# A minibinder interface on a Leptonema receiver protein

A helix-borne tyrosine is the most distinctive residue of the site examined here, on a response regulator receiver protein from Leptonema. The binder is a 64-residue miniprotein with two helices. All structures are predicted, and every effect on binding is computed from them rather than measured.

Target sequence: MQAKFLICDDQKIRVQEIRQFLGANPKYTIVETFTNGREVADWVKRNPGKADVLILDIIMPVMDGYAAFFEIKQADPKLKVYFVSVENSPPLVKELAAQGAVGFSPKPLDRDKFVEKIKQIVGF

Starting binder: PSEEIARLIRQLEKLGAAIIVLAERYPRNRGSGSPETRRDAFRLVRYSARFIRVQRRLRELLAQ

Predicted structure:
Amino acid sequence: MQAKFLICDDQKIRVQEIRQFLGANPKYTIVETFTNGREVADWVKRNPGKADVLILDIIMPVMDGYAAFFEIKQADPKLKVYFVSVENSPPLVKELAAQGAVGFSPKPLDRDKFVEKIKQIVGF
Amino acid sequence: PSEEIARLIRQLEKLGAAIIVLAERYPRNRGSGSPETRRDAFRLVRYSARFIRVQRRLRELLAQ
Repeated sequence: MQAKFLICDDQKIRVQEIRQFLGANPKYTIVETFTNGREVADWVKRNPGKADVLILDIIMPVMDGYAAFFEIKQADPKLKVYFVSVENSPPLVKELAAQGAVGFSPKPLDRDKFVEKIKQIVGF
Repeated sequence: PSEEIARLIRQLEKLGAAIIVLAERYPRNRGSGSPETRRDAFRLVRYSARFIRVQRRLRELLAQ
């Protein structure tokens, strides 16, 4: 069993942090990383079905993660989208869940809580 | 500056940029009733509330 991940965050250090947390599990593969919502939304449009989970920041330049999420849902409805963001108000979290997000973790990211939630989502 | 101050400044910069885009776009489209317009209004409210909280925290740290 393998799970394929995308990571999108405008800060390279955050992308590397998430890569490191996911990399502890050899069943997880990082397929591609991105620094804004435009890049990841375009990639998913060109590559539907090529990833299982997207780890997505909300506040980013060019296109924020909220906007990207809606484009991504249209392009690949099966792609699971997990948000990681400093913006974590309860109304936003509830809205993202209502729109089909599979999970949310606030920044700064707690490694153990994040990995446990990912295991629940992918099953390993 | 401390690591926290630098982090908060980066957050304000990103939030401010997003707020400006939304604030320019939303008034032009608010009469349309589209899902995009409603989502922009929601984002504008949420991002502005966060901006104020971050700005307040930054002022507290700089006053120390």

Each variant is built on and compared with the template, the best design so far. Substitutions always refer to the binder and are carried forward only where stated.

## The two binder helices

K14R changes a basic side chain on helix 1, while R43L removes a charge from helix 2. The starting design cannot be placed reliably on the target, so neither original residue has assignable contacts. The pair is predicted to weaken binding. Placement remains uncertain, leaving no structural explanation.

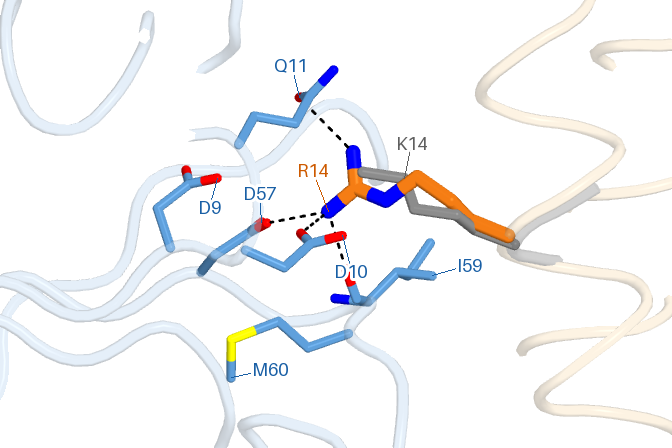
K14R near target Asp10 and Ile59, with the old side chain gray, the new one orange and target residues blue. Throughout, dashed lines are the polar contacts of just the one model drawn; the text goes by what most predictions agree on, which may be fewer bonds.

A18L and V54F enlarge a hydrophobic side chain on each helix of the same unplaced template. This is a strongly affinity-enhancing change in the model, and the variant becomes the template. The binder now docks, with Leu18 against target Asp64 and Phe54 against target Val86. The added bulk probably helps seat both helices, although the two contributions cannot be separated.

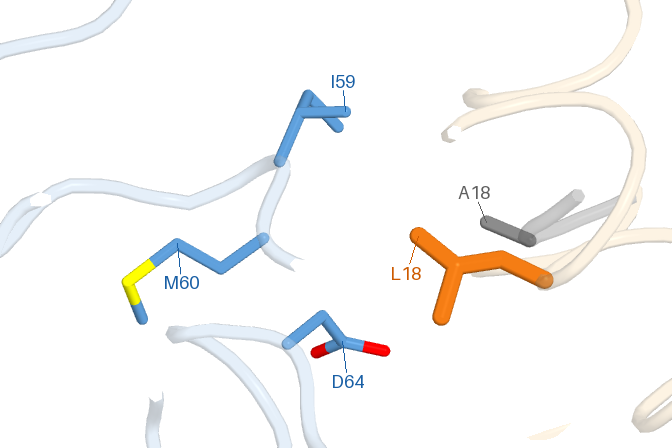
A18L near target Ile59, Met60 and Asp64.

## Around target Asp10, Asp64 and Tyr66

R10S replaces an arginine that grazes target Gln11. K14Y replaces a lysine that forms a salt bridge with target Asp10, hydrogen-bonds to the Ile59 backbone and touches Pro61. This binder is predicted to bind far more weakly than the template. It has no dependable placement, plausibly because tyrosine cannot reproduce the lysine's charge pairing.

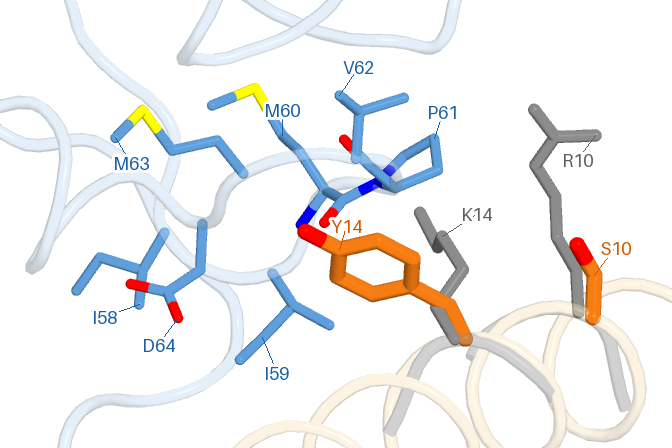
K14Y and R10S overlaid on the template pose, with target Ile59 and Pro61.

F42L shrinks a side chain lying against target Tyr66, Leu92 and Glu95. R50K alters one that pairs with target Glu87 and hydrogen-bonds to Asn88. The variant is expected to lose much of its affinity. Docking becomes uncertain, perhaps because these conservative exchanges sacrifice both an aromatic face and arginine's broad hydrogen-bonding group.

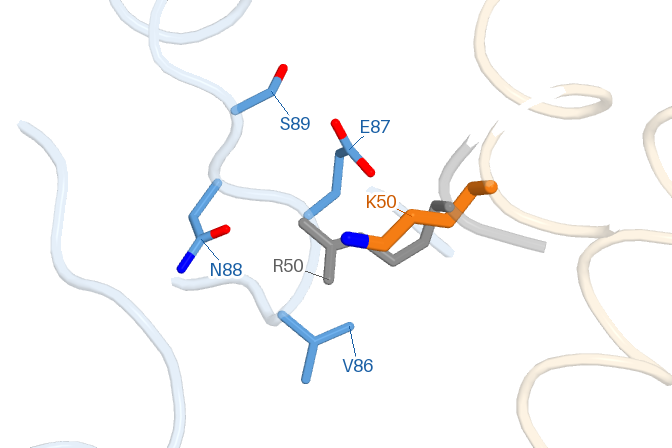
R50K near target Glu87 and Asn88.

R39I and R43L replace two arginines that contact target Tyr66. The first also touches target Phe70, and the second forms a salt bridge with target Asp64. With both in place, the binder is modelled to bind far worse. No reliable complex emerges, suggesting that shorter hydrophobic residues lack the necessary reach or charge.

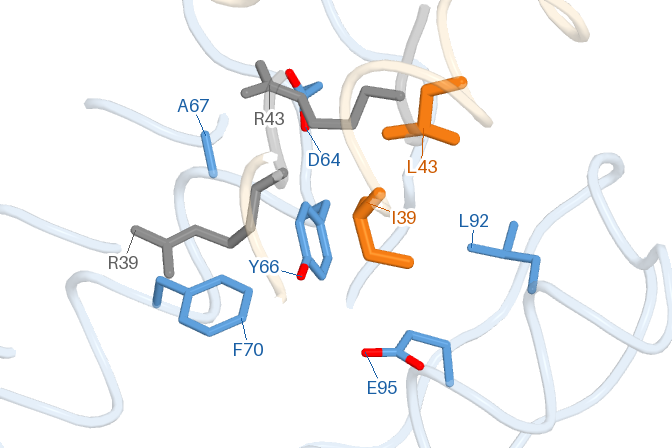
R39I and R43L near target Asp64, Tyr66 and Phe70.

L18F enlarges the residue touching target Asp64, and R39K alters the one against target Tyr66 and Phe70. Together they greatly weaken predicted binding. The binder's position is unresolved; crowding at position 18 and loss of the flat guanidinium group at 39 are both possible causes.

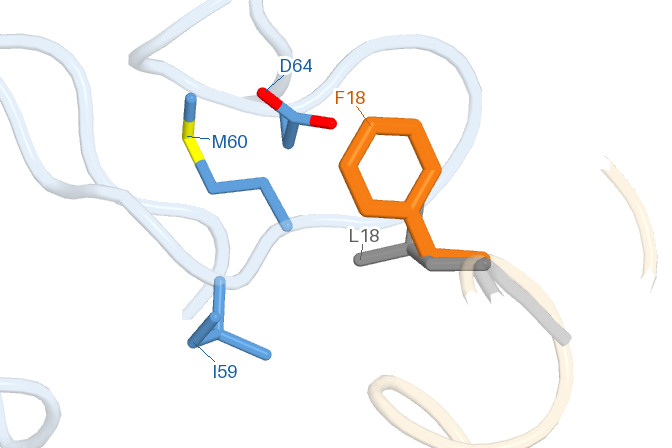
L18F overlaid on the template pose, near target Ile59 and Asp64.

K14Y removes the charge paired with target Asp10, while F42M removes the ring beside target Tyr66 and Leu92. The change is computed to be strongly affinity-reducing. The model cannot settle on a complex, and the loss of either interaction could be responsible.

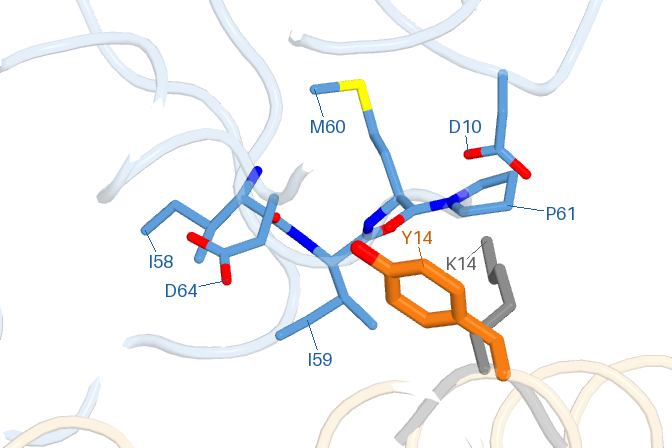
K14Y overlaid on the template pose, near target Asp10, Ile59 and Pro61.

## The target's Glu87 loop and its surroundings

R46N replaces an arginine that hydrogen-bonds to target Ser89 and rests against Pro91, while R50K changes the partner of target Glu87 and Asn88. This binder is predicted to bind more weakly than the template. Asn46 only brushes target Pro91 and Leu92, Lys50 only brushes target Ser89 and Leu92, and binder Tyr47 loses target Ile58. The hold on this loop appears to loosen.

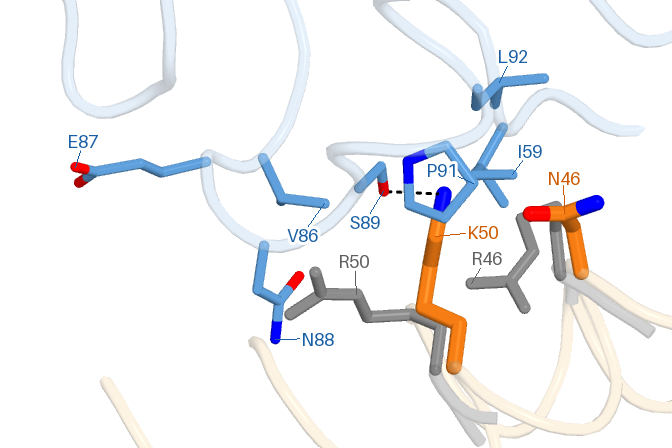
R46N and R50K near target Glu87, Ser89, Pro91 and Leu92.

G33D alters a binder loop residue with no persistent contact, and R46D reverses the charge beside target Ser89 and Pro91. The variant is expected to keep roughly the template's affinity. Asp46 retains the Ser89 hydrogen bond, so a positive charge there seems unnecessary. Binder Arg50 trades target Glu87 for a hydrogen bond to Ser85, one of several shifts that may offset one another.

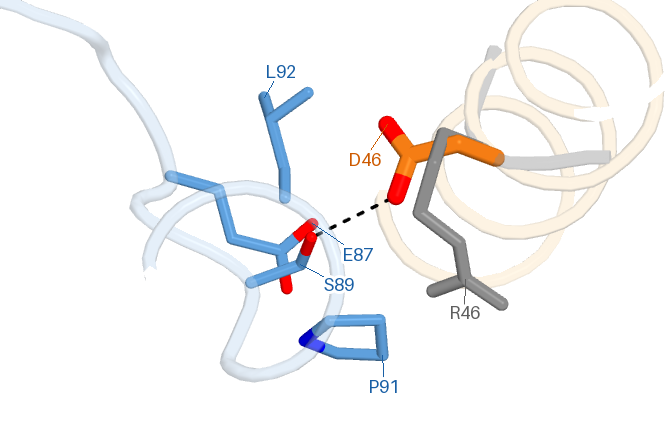
R46D near target Glu87, Ser89 and Pro91.

R43K changes the salt-bridge partner of target Asp64, and R50S truncates that of target Glu87. With these in place, modelled binding is about the same. Lys43 preserves the bridge and the contact with target Tyr66. Ser50 hydrogen-bonds to Glu87 while binder Arg53 takes over that salt bridge, which probably compensates.

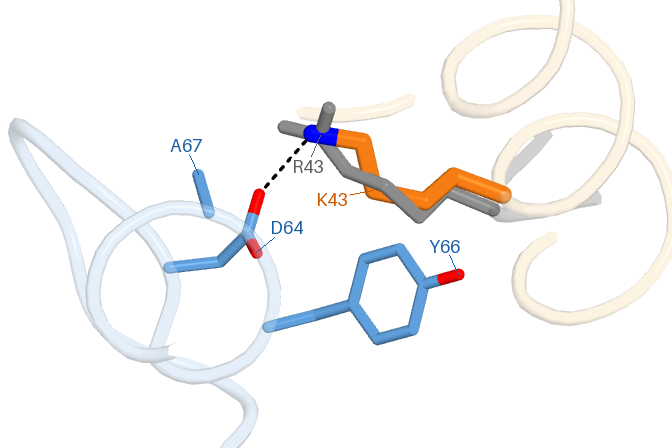
R43K near target Asp64 and Tyr66.

## Across the target's Ile59 and Tyr66 surfaces

Q11R lengthens a residue in light contact with target Gln11, Ile59 and Val86. R39N shortens the one against target Tyr66 and Phe70. The predicted outcome is a large loss of affinity. No trustworthy arrangement remains; asparagine may fall short of the rings, or the new arginine may crowd the interface.

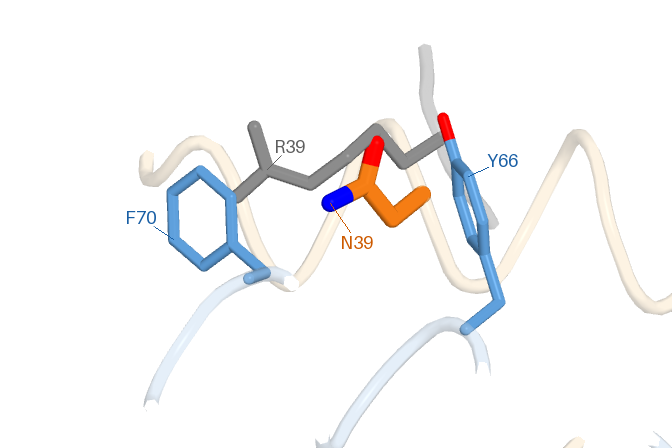
R39N near target Tyr66 and Phe70.

L18Q makes the residue beside target Asp64 polar, and R39H replaces the arginine along target Tyr66 and Phe70. The pair sharply weakens computed binding. Docking is again indeterminate, consistent with a need for arginine at 39, though reduced hydrophobicity at 18 could also account for it.

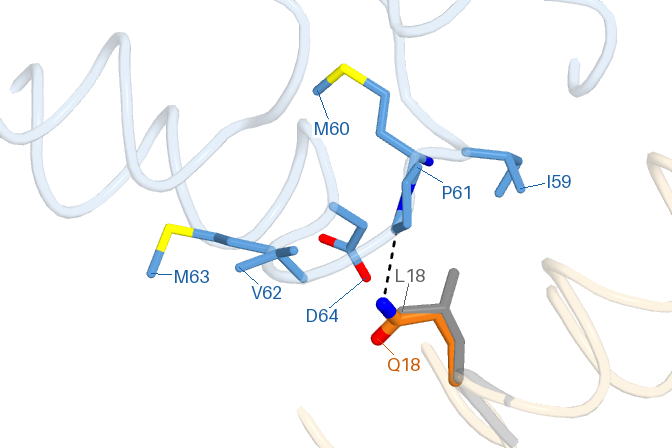
L18Q overlaid on the template pose, near target Ile59 and Asp64.

F42L changes the contact with target Tyr66, Leu92 and Glu95, and R46H the contact with target Ser89 and Pro91. The model treats this as a strongly affinity-reducing change. Leu42 keeps the same partners, and His46 retains the Ser89 hydrogen bond while meeting target Glu87 and Leu92. Binder Tyr47 loses target Ile59, but the contacts only partly explain so large a decline.

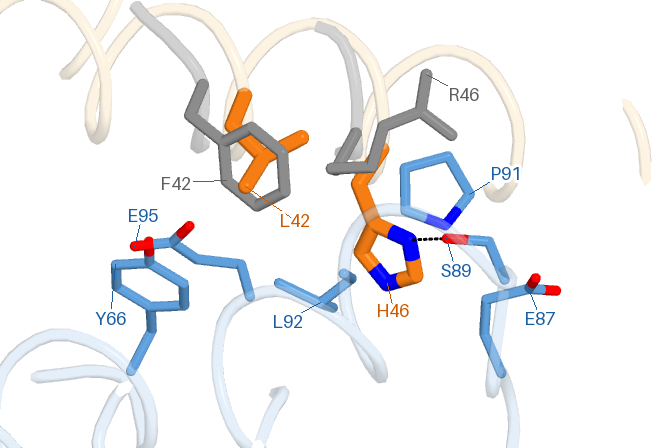
F42L and R46H near target Tyr66, Ser89 and Leu92.

## From target Gln11 to Leu92

R7E reverses the charge of a residue with no lasting contact, while R46V replaces the arginine at target Ser89 and Pro91. This binder is predicted to bind more strongly and becomes the template. Glu7 hydrogen-bonds to target Gln11, and Val46 nestles against target Glu87 and Leu92. The gain may come from the new polar contact, the compact hydrophobic fit or both.

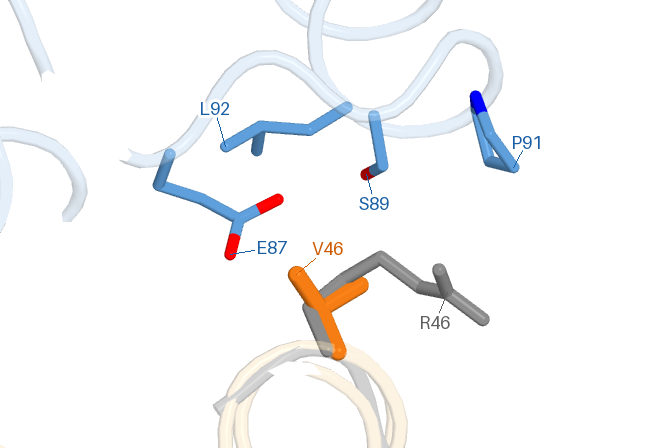
R46V near target Glu87 and Leu92.

R10Y replaces the arginine skimming target Gln11, and T37I changes a residue without a stable target partner. The variant is expected to retain about the same affinity. Tyr10 hydrogen-bonds to target Asp10 and lies against Gln11, while Ile37 stays unengaged. The added contacts bring no evident net benefit.

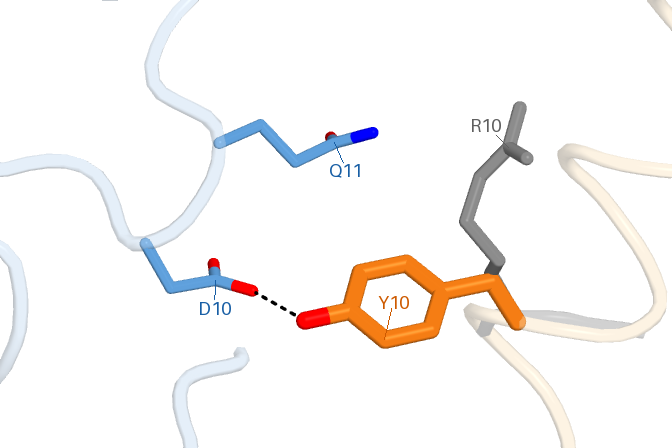
R10Y near target Asp10 and Gln11.

R10Y, again replacing a marginal contact with target Gln11, is paired with Q55S at a position with no regular contact. The prediction is essentially unchanged affinity. Tyr10 engages target Asp10 and Gln11, binder Phe42 gains target Pro91, and Ser55 finds no partner. These contacts do not explain the neutral result.

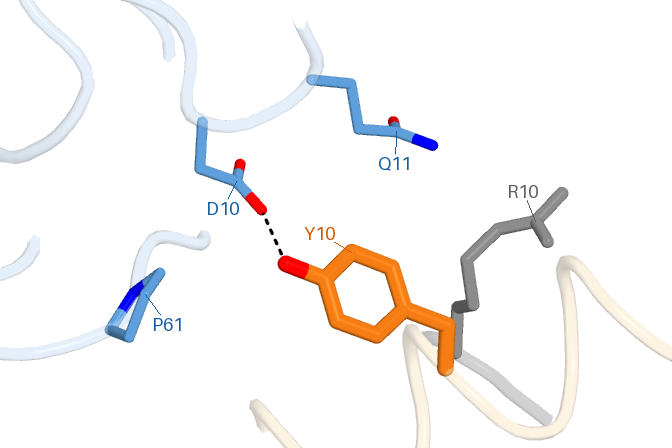
R10Y near target Asp10, Gln11 and Pro61.

F42Y adds a hydroxyl to the ring against target Tyr66, Leu92 and Glu95, while R50Y replaces the partner of target Glu87 and Asn88. With both in place, predicted binding is far worse. Tyr50 meets target Ile59, Glu87 and Leu92, but binder Tyr42 and Val46 lose Leu92, and Tyr47 loses target Ile58. The new tyrosines probably disturb neighbouring packing, even though binder Arg53 picks up the Glu87 salt bridge.

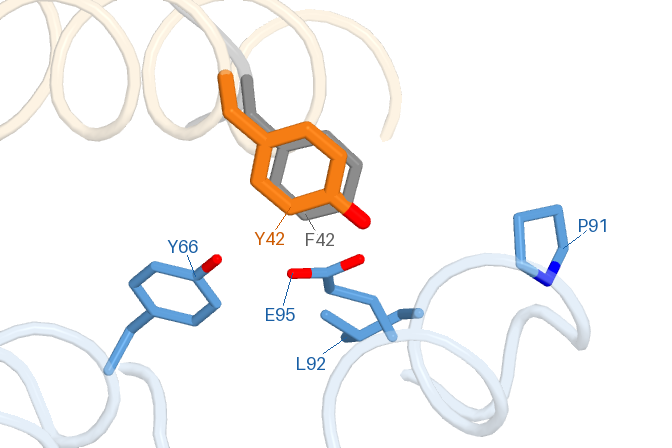
F42Y near target Tyr66, Leu92 and Glu95.

## The target's Asp64 and Asp10 loops

R43A removes the side chain that pairs with target Asp64 and touches Tyr66. Y47K replaces a ring that covers target Ile58 and Ile59 and hydrogen-bonds to Asp64. The substitutions greatly weaken modelled binding. The complex is no longer well defined, suggesting that a relocated positive charge cannot replace this combination of packing and polar bonds.

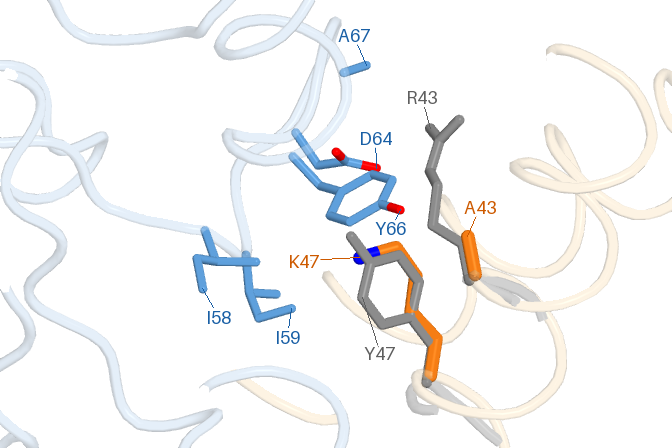
R43A and Y47K overlaid on the template pose, near target Ile58, Ile59 and Asp64.

R10Y replaces the arginine at the edge of target Gln11, and P35I replaces a helix 2 proline with no persistent contact. The change is predicted to enhance affinity and is retained. Tyr10 hydrogen-bonds to target Asp10 and lies against it and Gln11, while binder Phe42 gains target Pro91. These contacts also arise in the neutral R10Y and Q55S variant, so Ile35, which does not engage the target, may help through the conformation of helix 2. It is not tested alone.

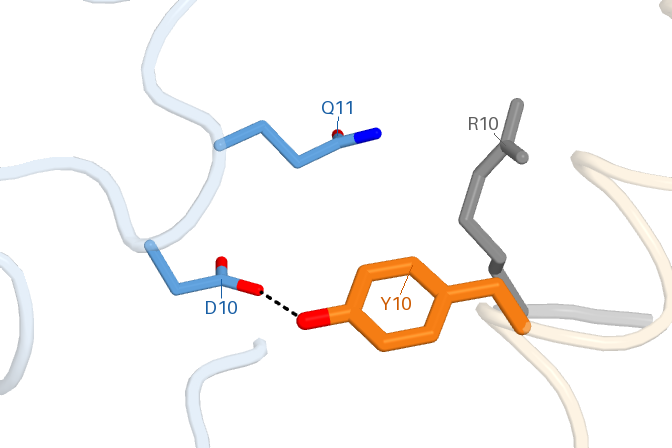
R10Y beside target Asp10 and Gln11.

## The complete interface

This last variant is the best overall. It carries R7E, R10Y, A18L, P35I, R46V and V54F, has a confidently modelled interface, and is predicted to bind far better than the starting design.

Final binder: PSEEIAELIYQLEKLGALIIVLAERYPRNRGSGSIETRRDAFRLVVYSARFIRFQRRLRELLAQ

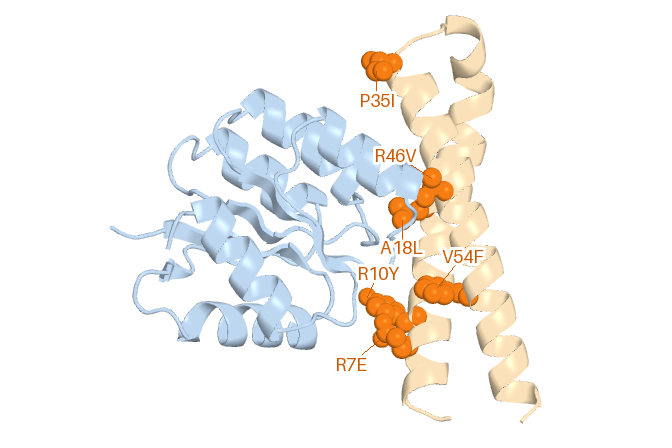
The final complex, with the target pale blue, the binder pale orange and side chains that differ from the start as orange spheres.

On helix 1, the predictions favor Lys14 to pair with target Asp10 and bond to the Ile59 backbone, with leucines at 15 and 18 covering Ile59. Binder Glu7 and Tyr10 add hydrogen bonds to target Gln11 and Asp10, respectively.

On helix 2, they favor Arg39 and Phe42 around target Tyr66, and arginine or lysine at 43 facing target Asp64. Binder Tyr47 bonds to that aspartate while covering target Ile58 and Ile59. Compact Val46 suits target Leu92, and Phe54 suits target Val86. Binder Arg50 pairs with target Glu87, although serine is tolerated when binder Arg53 supplies the charge.

The predictions disfavor variants that put tyrosine at 14, phenylalanine or glutamine at 18, or lysine or tyrosine at 50. They also disfavor those that replace binder Arg39, Phe42 or Tyr47, or remove the charge at 43. Because every substitution is examined as part of a pair, these preferences at individual positions remain inferences.